Researcher: The target is a nucleoside diphosphate kinase regulator from Pseudomonadaceae: MRQIAQPIITQTDYQQLDRLLDSLEEFGPAAEALEEELERAKVVPPDEAEGVVTMHSQVHCREEGSGKEYHLRLVYPNEAREEGTVSVLTPVGSALLGQTIGQRVECTAPGGKTLHLSLLELEPTAKAVGY

The starting nanobody is: QVQLVESGGGLVQPRGSLRLSCAASGFTINNSYISWYRQAPGKEREMVSTIFLPLDDTNYSDSVKGRFTISRDNAKNTVYLHMNSLKPEDTAVYYCNAVYENRNPWGQGTQVTVSS

Here is the predicted structure of the unmutated complex.
Amino acid sequence: MRQIAQPIITQTDYQQLDRLLDSLEEFGPAAEALEEELERAKVVPPDEAEGVVTMHSQVHCREEGSGKEYHLRLVYPNEAREEGTVSVLTPVGSALLGQTIGQRVECTAPGGKTLHLSLLELEPTAKAVGY
Amino acid sequence: QVQLVESGGGLVQPRGSLRLSCAASGFTINNSYISWYRQAPGKEREMVSTIFLPLDDTNYSDSVKGRFTISRDNAKNTVYLHMNSLKPEDTAVYYCNAVYENRNPWGQGTQVTVSS
Repeated sequence: MRQIAQPIITQTDYQQLDRLLDSLEEFGPAAEALEEELERAKVVPPDEAEGVVTMHSQVHCREEGSGKEYHLRLVYPNEAREEGTVSVLTPVGSALLGQTIGQRVECTAPGGKTLHLSLLELEPTAKAVGY
Repeated sequence: QVQLVESGGGLVQPRGSLRLSCAASGFTINNSYISWYRQAPGKEREMVSTIFLPLDDTNYSDSVKGRFTISRDNAKNTVYLHMNSLKPEDTAVYYCNAVYENRNPWGQGTQVTVSS
């Protein structure tokens, strides 16, 4: 059993993620995991999420088993077409959301492979939502 | 409508090469777990290769390691199986499968026949 810290989710992200879940005709495992995450989340104003992976964050992380590094942007499913984007409705995306730089997250990919991702830094990026 | 369509099968000589395509529509292959399976006459369907996007994490069954390569082209929304050094034992119907959110579509299959 992995140690799970309470995720930190901004008010804006919480509202949009709740709307995303409401839009689904049926839940798969990723949607169920996200719903559980939202239920236990600490909801904060945007200025209290420093160092936290939020929606549209660009995250530099490392997979511990292979040492391979990734540069991933956490997005909503309809934005997940391009390389380097990861949907919040995936095992990797839901595991990243609400976690703090310096932590290690664990997720199970389809097919049963467990990934251990160390969160190295949040990279500068322009926000796509919230004007 | 979520759909997978395989193509590229055919008749090939031993030690030959072939490229299979799995074209997806109704969803993006980025953020999907895509697999190739095959089923030979009289045998159970078996996993051949998998790719987990966006990480490009690939796996191969022991029977095809070193001979087959899975790859993708996000712009074409397509996953490929590059098959080299083909053997008569590779003769089978090849199927594409995806896991995407709460969906698990299968393609209709494409026949690969390696002549003896």

How does it sit?

Modeller: Every structure and outcome here is a computed prediction, not a laboratory measurement. Numbering runs sequentially along each chain. In CDR1, Asn30 and Asn31 hydrogen-bond to the target's backbone between Ala80 and Ser87. In CDR2, Phe52 and Leu55 cover hydrophobic target residues, while Asp57 pairs with target Lys113. Framework Arg72 pairs with target Glu83, and CDR3's Asn102 reaches target Glu26.

Researcher: Do the binder mutations p.Asn30Val and p.Asp57Thr improve or spoil binding?

Modeller: They are predicted to spoil it. Asn30 loses the amide that bonds to target Ala80, Glu82 and Thr85, and Asp57 loses its salt-bridging charge. The variant has no reliable placement, so the cause stays open.

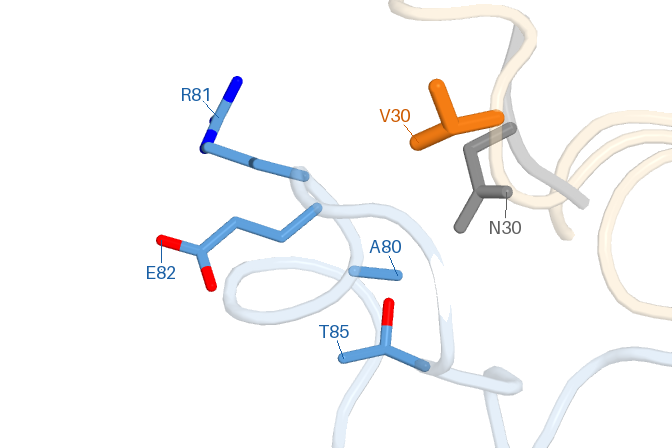
Mutation p.Asn30Val near target Ala80, Glu82 and Thr85, with the old side chain gray, the new orange and target residues blue. Only one of the repeated predictions is pictured each time, with dashes for its possible hydrogen bonds; the discussion ignores those that don't recur across predictions.

Researcher: How do p.Asn31Asp and p.Leu55Pro alter the interaction?

Modeller: The modelled interaction is greatly diminished, with no dependable pose. Asn31 bonds to the backbone of target Ala80, Thr85 and Ser87; Leu55 rests against target Tyr70 and Leu72. Aspartate's side chain cannot donate hydrogen bonds and proline constrains the loop, so either could contribute.

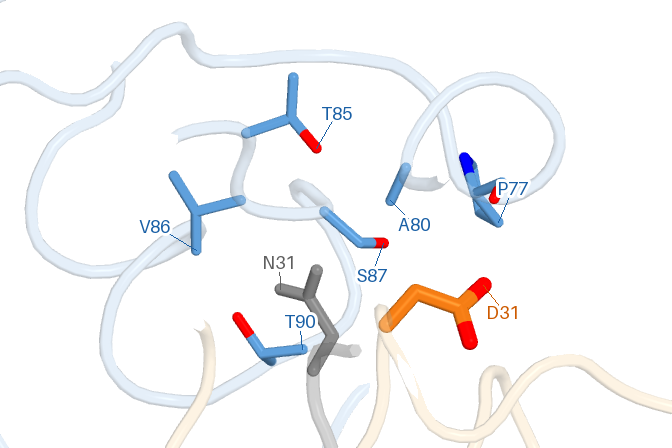
Mutation p.Asn31Asp near target Ala80, Thr85 and Ser87.

Researcher: Does p.Tyr33Ile with p.Pro54Leu gain or lose affinity?

Modeller: It loses predicted affinity. In the baseline, Tyr33 leans on target Pro110, and Pro54 grazes target Leu72, Thr85 and Val86. Both replacements are hydrophobic, so shape may matter, but their contacts are uncertain.

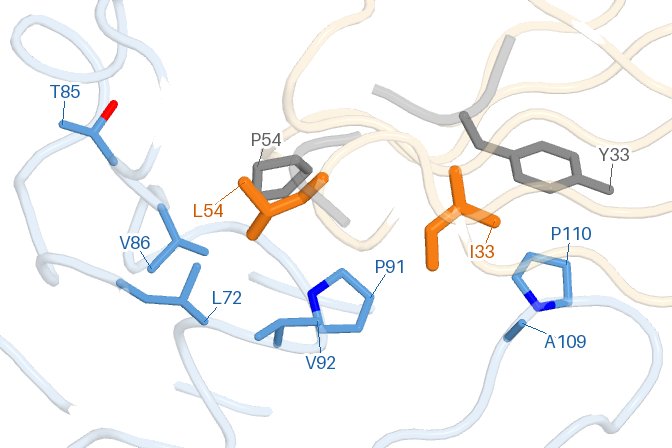
Mutations p.Pro54Leu and p.Tyr33Ile near target Leu72, Val86 and Pro110.

Researcher: Do p.Leu55Lys and p.Asp57Gln help or harm binding?

Modeller: They harm predicted binding severely, leaving the pose unresolved. Plausibly, lysine's charge suits target Tyr70 and Leu72 poorly, while neutral glutamine cannot replace the salt bridge to target Lys113.

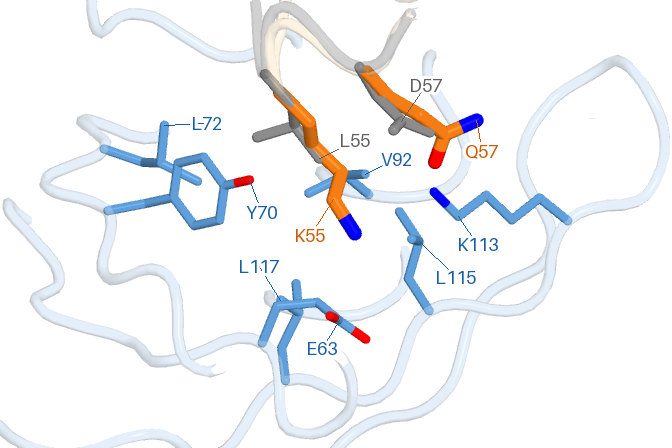
Mutations p.Leu55Lys and p.Asp57Gln, overlaid on the baseline pose, near target Tyr70, Leu72 and Lys113.

Researcher: What happens to the interaction with p.Asn30Ser and p.Pro54Lys?

Modeller: It is predicted to weaken. Serine shortens the side chain facing target Ala80 and Glu82, and lysine adds bulk and charge near target Val86. Without a trustworthy pose, neither can be singled out.

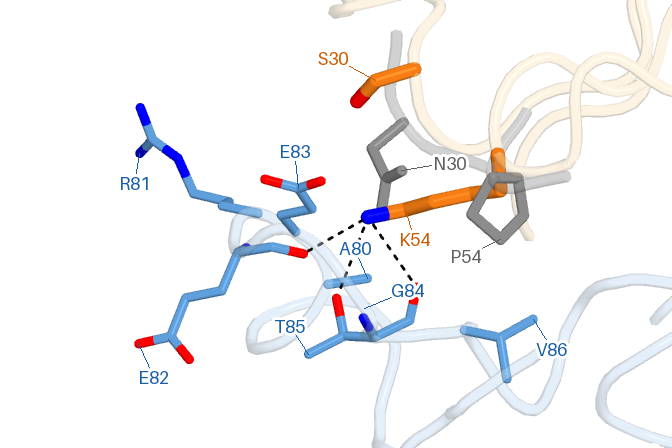
Mutations p.Pro54Lys and p.Asn30Ser near target Ala80, Glu82 and Val86.

Researcher: Does affinity rise or fall when p.Asn30Ser accompanies p.Glu101Gly?

Modeller: Computed affinity falls, and the placement is unclear. Glu101 only brushes target Pro77 and Leu89, though glycine might loosen CDR3. Serine at binder position 30 is shared with the previous round, which is suggestive but does not isolate it.

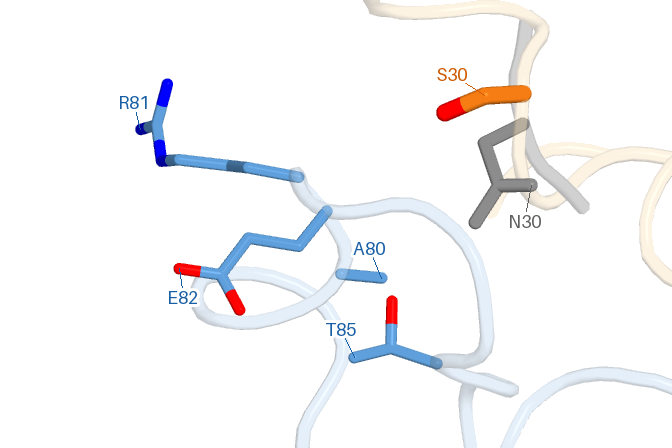
Mutation p.Asn30Ser near target Ala80, Glu82 and Thr85.

Researcher: Do p.Thr28Ala and p.Pro54Ser improve or spoil binding?

Modeller: They seem to do neither in the prediction, so the starting design remains the baseline. Ala28 keeps little of threonine's contact with target Arg81, while Ser54 bonds to target Thr85's backbone. New packing on target Thr90, Pro91 and Lys113 may offset lost CDR1 bonds to target Ala80 and Glu82.

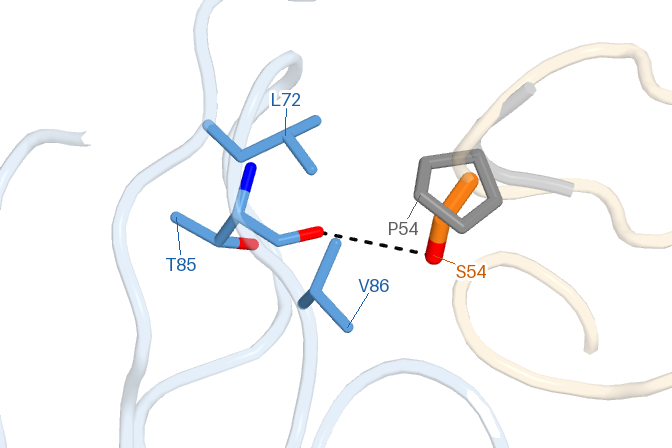
Mutation p.Pro54Ser near target Leu72, Thr85 and Val86.

Researcher: How do p.Thr28Glu and p.Tyr33Val affect the interaction?

Modeller: The computed interaction is diminished. Glutamate could in principle pair with target Arg81, which Thr28 touches, but no credible pose supports that. Valine also replaces the ring against target Pro110; the contacts cannot settle which matters.

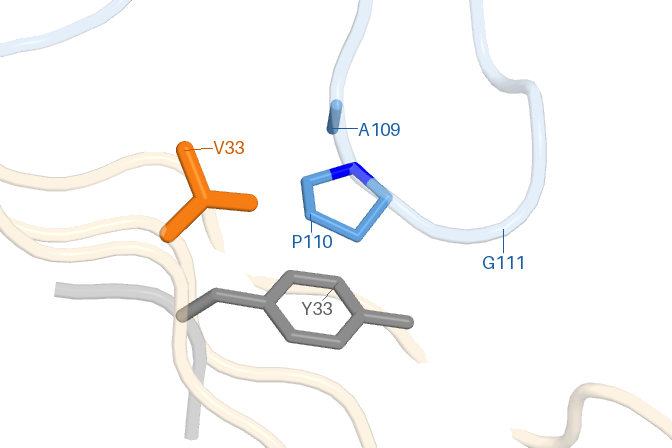
Mutation p.Tyr33Val near target Ala109, Pro110 and Gly111.

Researcher: Does p.Asn30Ile with p.Tyr33Thr gain or lose affinity?

Modeller: It gains predicted affinity and becomes the baseline. Ile30 trades asparagine's hydrogen bonds for packing along target Ala80, Arg81 and Glu82, and the smaller Thr33 still meets target Pro110. Binder Pro54 and Asp57 gain packing on target Leu72 and Leu115 respectively, and framework Asn74 bonds to target Glu83, although binder Thr28 and Asn31 lose some contacts. The pair may let the binder settle differently, but neither mutation earns the credit alone.

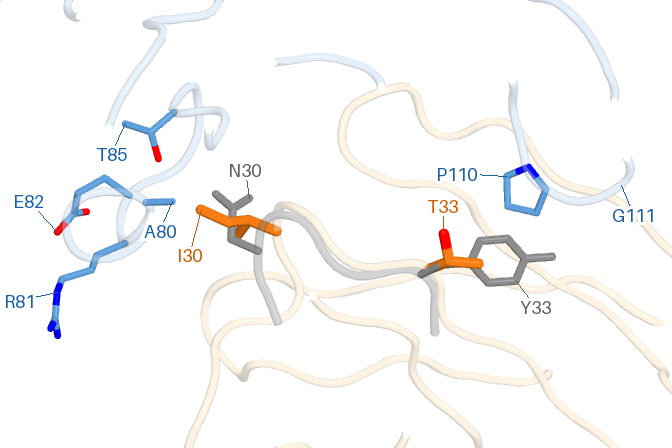
Mutations p.Asn30Ile and p.Tyr33Thr near target Ala80, Arg81, Glu82 and Pro110.

Researcher: On that baseline, do p.Asp57Leu and p.Glu101Gly help or harm binding?

Modeller: They are expected to harm it. Leu57 still touches target Leu115 but loses the salt bridge to target Lys113, suggesting packing cannot replace charge there. Gly101 only skims target Leu89, and binder Pro54 loses its packing against target Leu72.

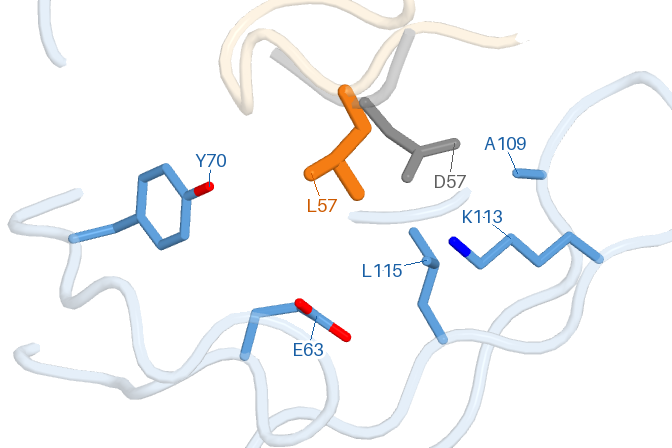
Mutation p.Asp57Leu near target Lys113 and Leu115.

Researcher: How do p.Phe52Asp and p.Pro54Ser change the interaction?

Modeller: It is sharply diminished in the model, with no convincing placement. Phe52 nestles among target Pro91, Val92, Ala109, Pro110 and Leu115, and Pro54 against target Leu72 and Val86. Since Ser54 is tolerated in an earlier pairing, putting charge into phenylalanine's hydrophobic patch is the likelier cause, though unproven.

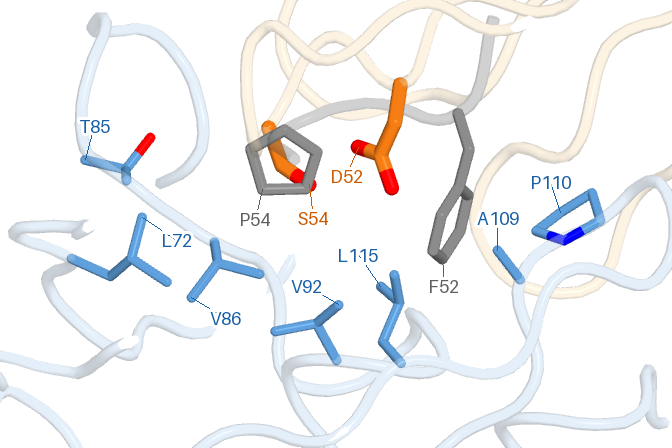
Mutations p.Phe52Asp and p.Pro54Ser near target Leu72, Val92, Pro110 and Leu115.

Researcher: Does affinity rise or fall with p.Glu101Met and p.Asn102Leu?

Modeller: Neither; predicted affinity is about unchanged, and the baseline stays. Met101, like glutamate, makes only glancing contact with target Leu89. Leu102 swaps a bond to target Glu26's backbone for packing against that residue, apparently an even trade.

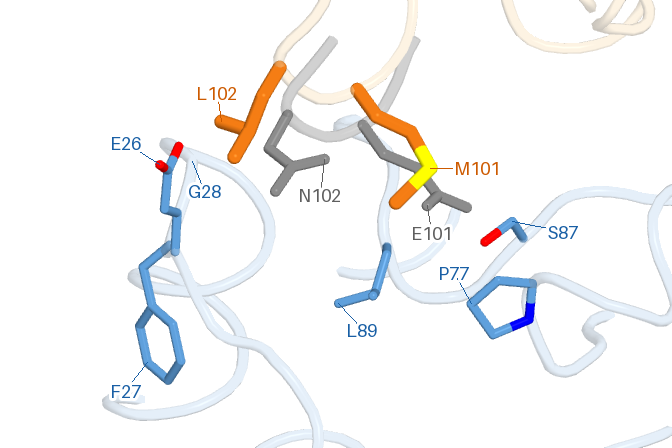
Mutations p.Asn102Leu and p.Glu101Met near target Glu26, Pro77 and Leu89.

Researcher: Do p.Ser32Ala and p.Asn102Asp improve or spoil binding?

Modeller: They improve predicted binding, and both enter the baseline. Asp102 leaves target Glu26 and bonds to the backbone of target Gly28, Ala30 and Ala31. A helix begins there, and its exposed amide groups should welcome a negative charge. Binder Glu101 now bonds to target Ser87 and lies against target Pro77 and Leu89. Binder position 32 makes no consistent contact before or after, though it could contribute indirectly.

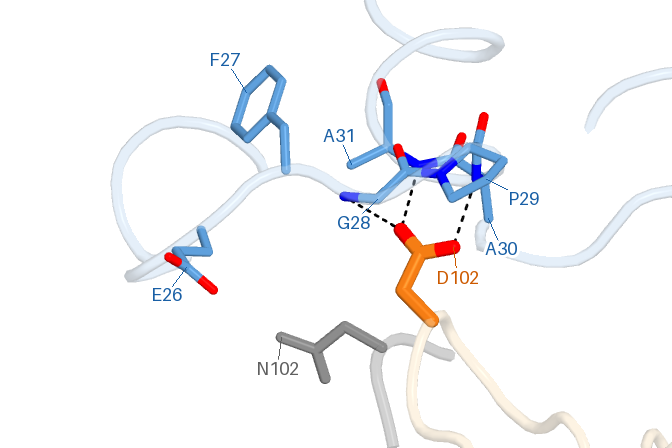
Mutation p.Asn102Asp near target Glu26, Gly28, Ala30 and Ala31.

Researcher: What do p.Thr28Leu and p.Thr33Asp do to the interaction?

Modeller: They greatly diminish the modelled interaction, and the new contacts are uncertain. Thr28 hardly reaches target Ala80, whereas Thr33 sits on target Pro110. A carboxylate beside that nonpolar ring may be costly, though leucine's part is unknown.

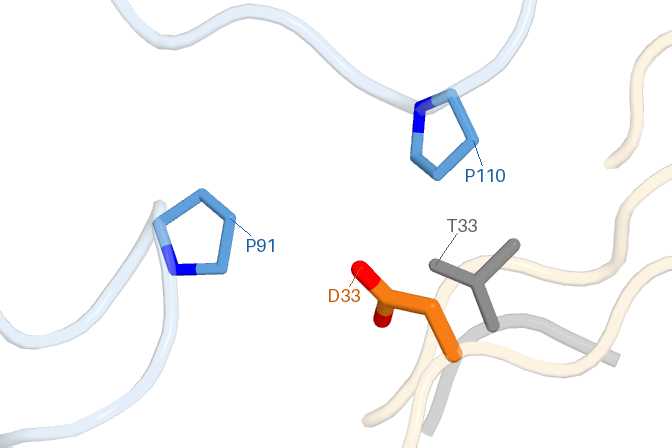
Mutation p.Thr33Asp near target Pro91 and Pro110.

Researcher: Does p.Thr33Ser with p.Asp56Tyr gain or lose affinity?

Modeller: It loses much of its predicted affinity and has no assured pose. Serine lacks a methyl group that may help Thr33 meet target Pro110. Tyrosine adds bulk and removes charge where Asp56 lightly touches target Lys68 and Tyr70. Either could be responsible.

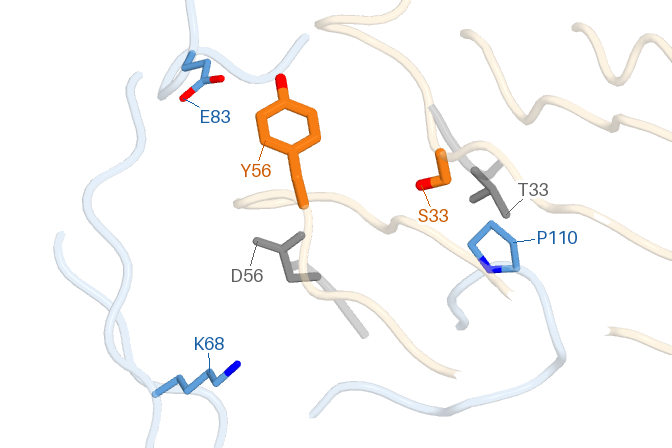
Mutations p.Thr33Ser and p.Asp56Tyr near target Lys68, Glu83 and Pro110.

Researcher: Which design comes out best overall?

Modeller: The one carrying p.Asn30Ile, p.Ser32Ala, p.Tyr33Thr and p.Asn102Asp. It is predicted to be far better than the start, with moderate confidence in its interface: QVQLVESGGGLVQPRGSLRLSCAASGFTIINATISWYRQAPGKEREMVSTIFLPLDDTNYSDSVKGRFTISRDNAKNTVYLHMNSLKPEDTAVYYCNAVYEDRNPWGQGTQVTVSS

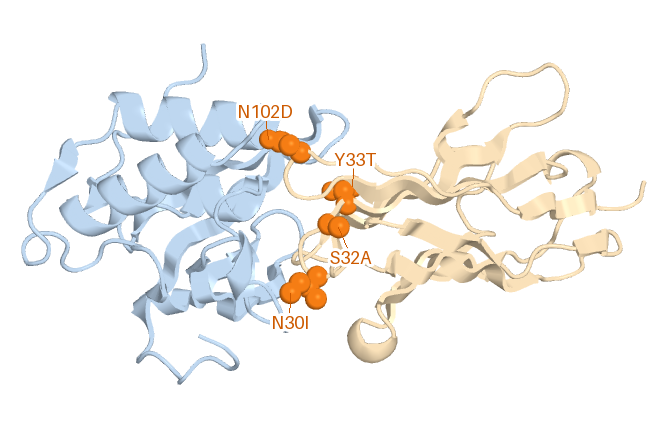
The final complex, with the target pale blue, the binder pale orange and the mutated side chains as orange spheres.

Researcher: What does this target want from a binder?

Modeller: The predictions favor a hydrophobic CDR2 center, with Phe52, Pro54 and Leu55 around target Val92. In CDR1, they favor Ile30 against target Arg81 and Glu82, Asn31 bonding to the backbone of target Thr85 and Ser87, and Thr33 on target Pro110. Polar contacts complete the interface: binder Asp57 with target Lys113, binder Arg72 and Asn74 with target Glu83, binder Glu101 with target Ser87, and binder Asp102 at the start of the target helix.

They disfavor variants that put charge at binder positions 31, 33, 52, 54 or 55, or remove it from 57. Even close substitutes, such as valine at 30 or serine and valine at 33, appear in poorer designs. Because every round pairs two mutations, these single-position preferences remain inferences.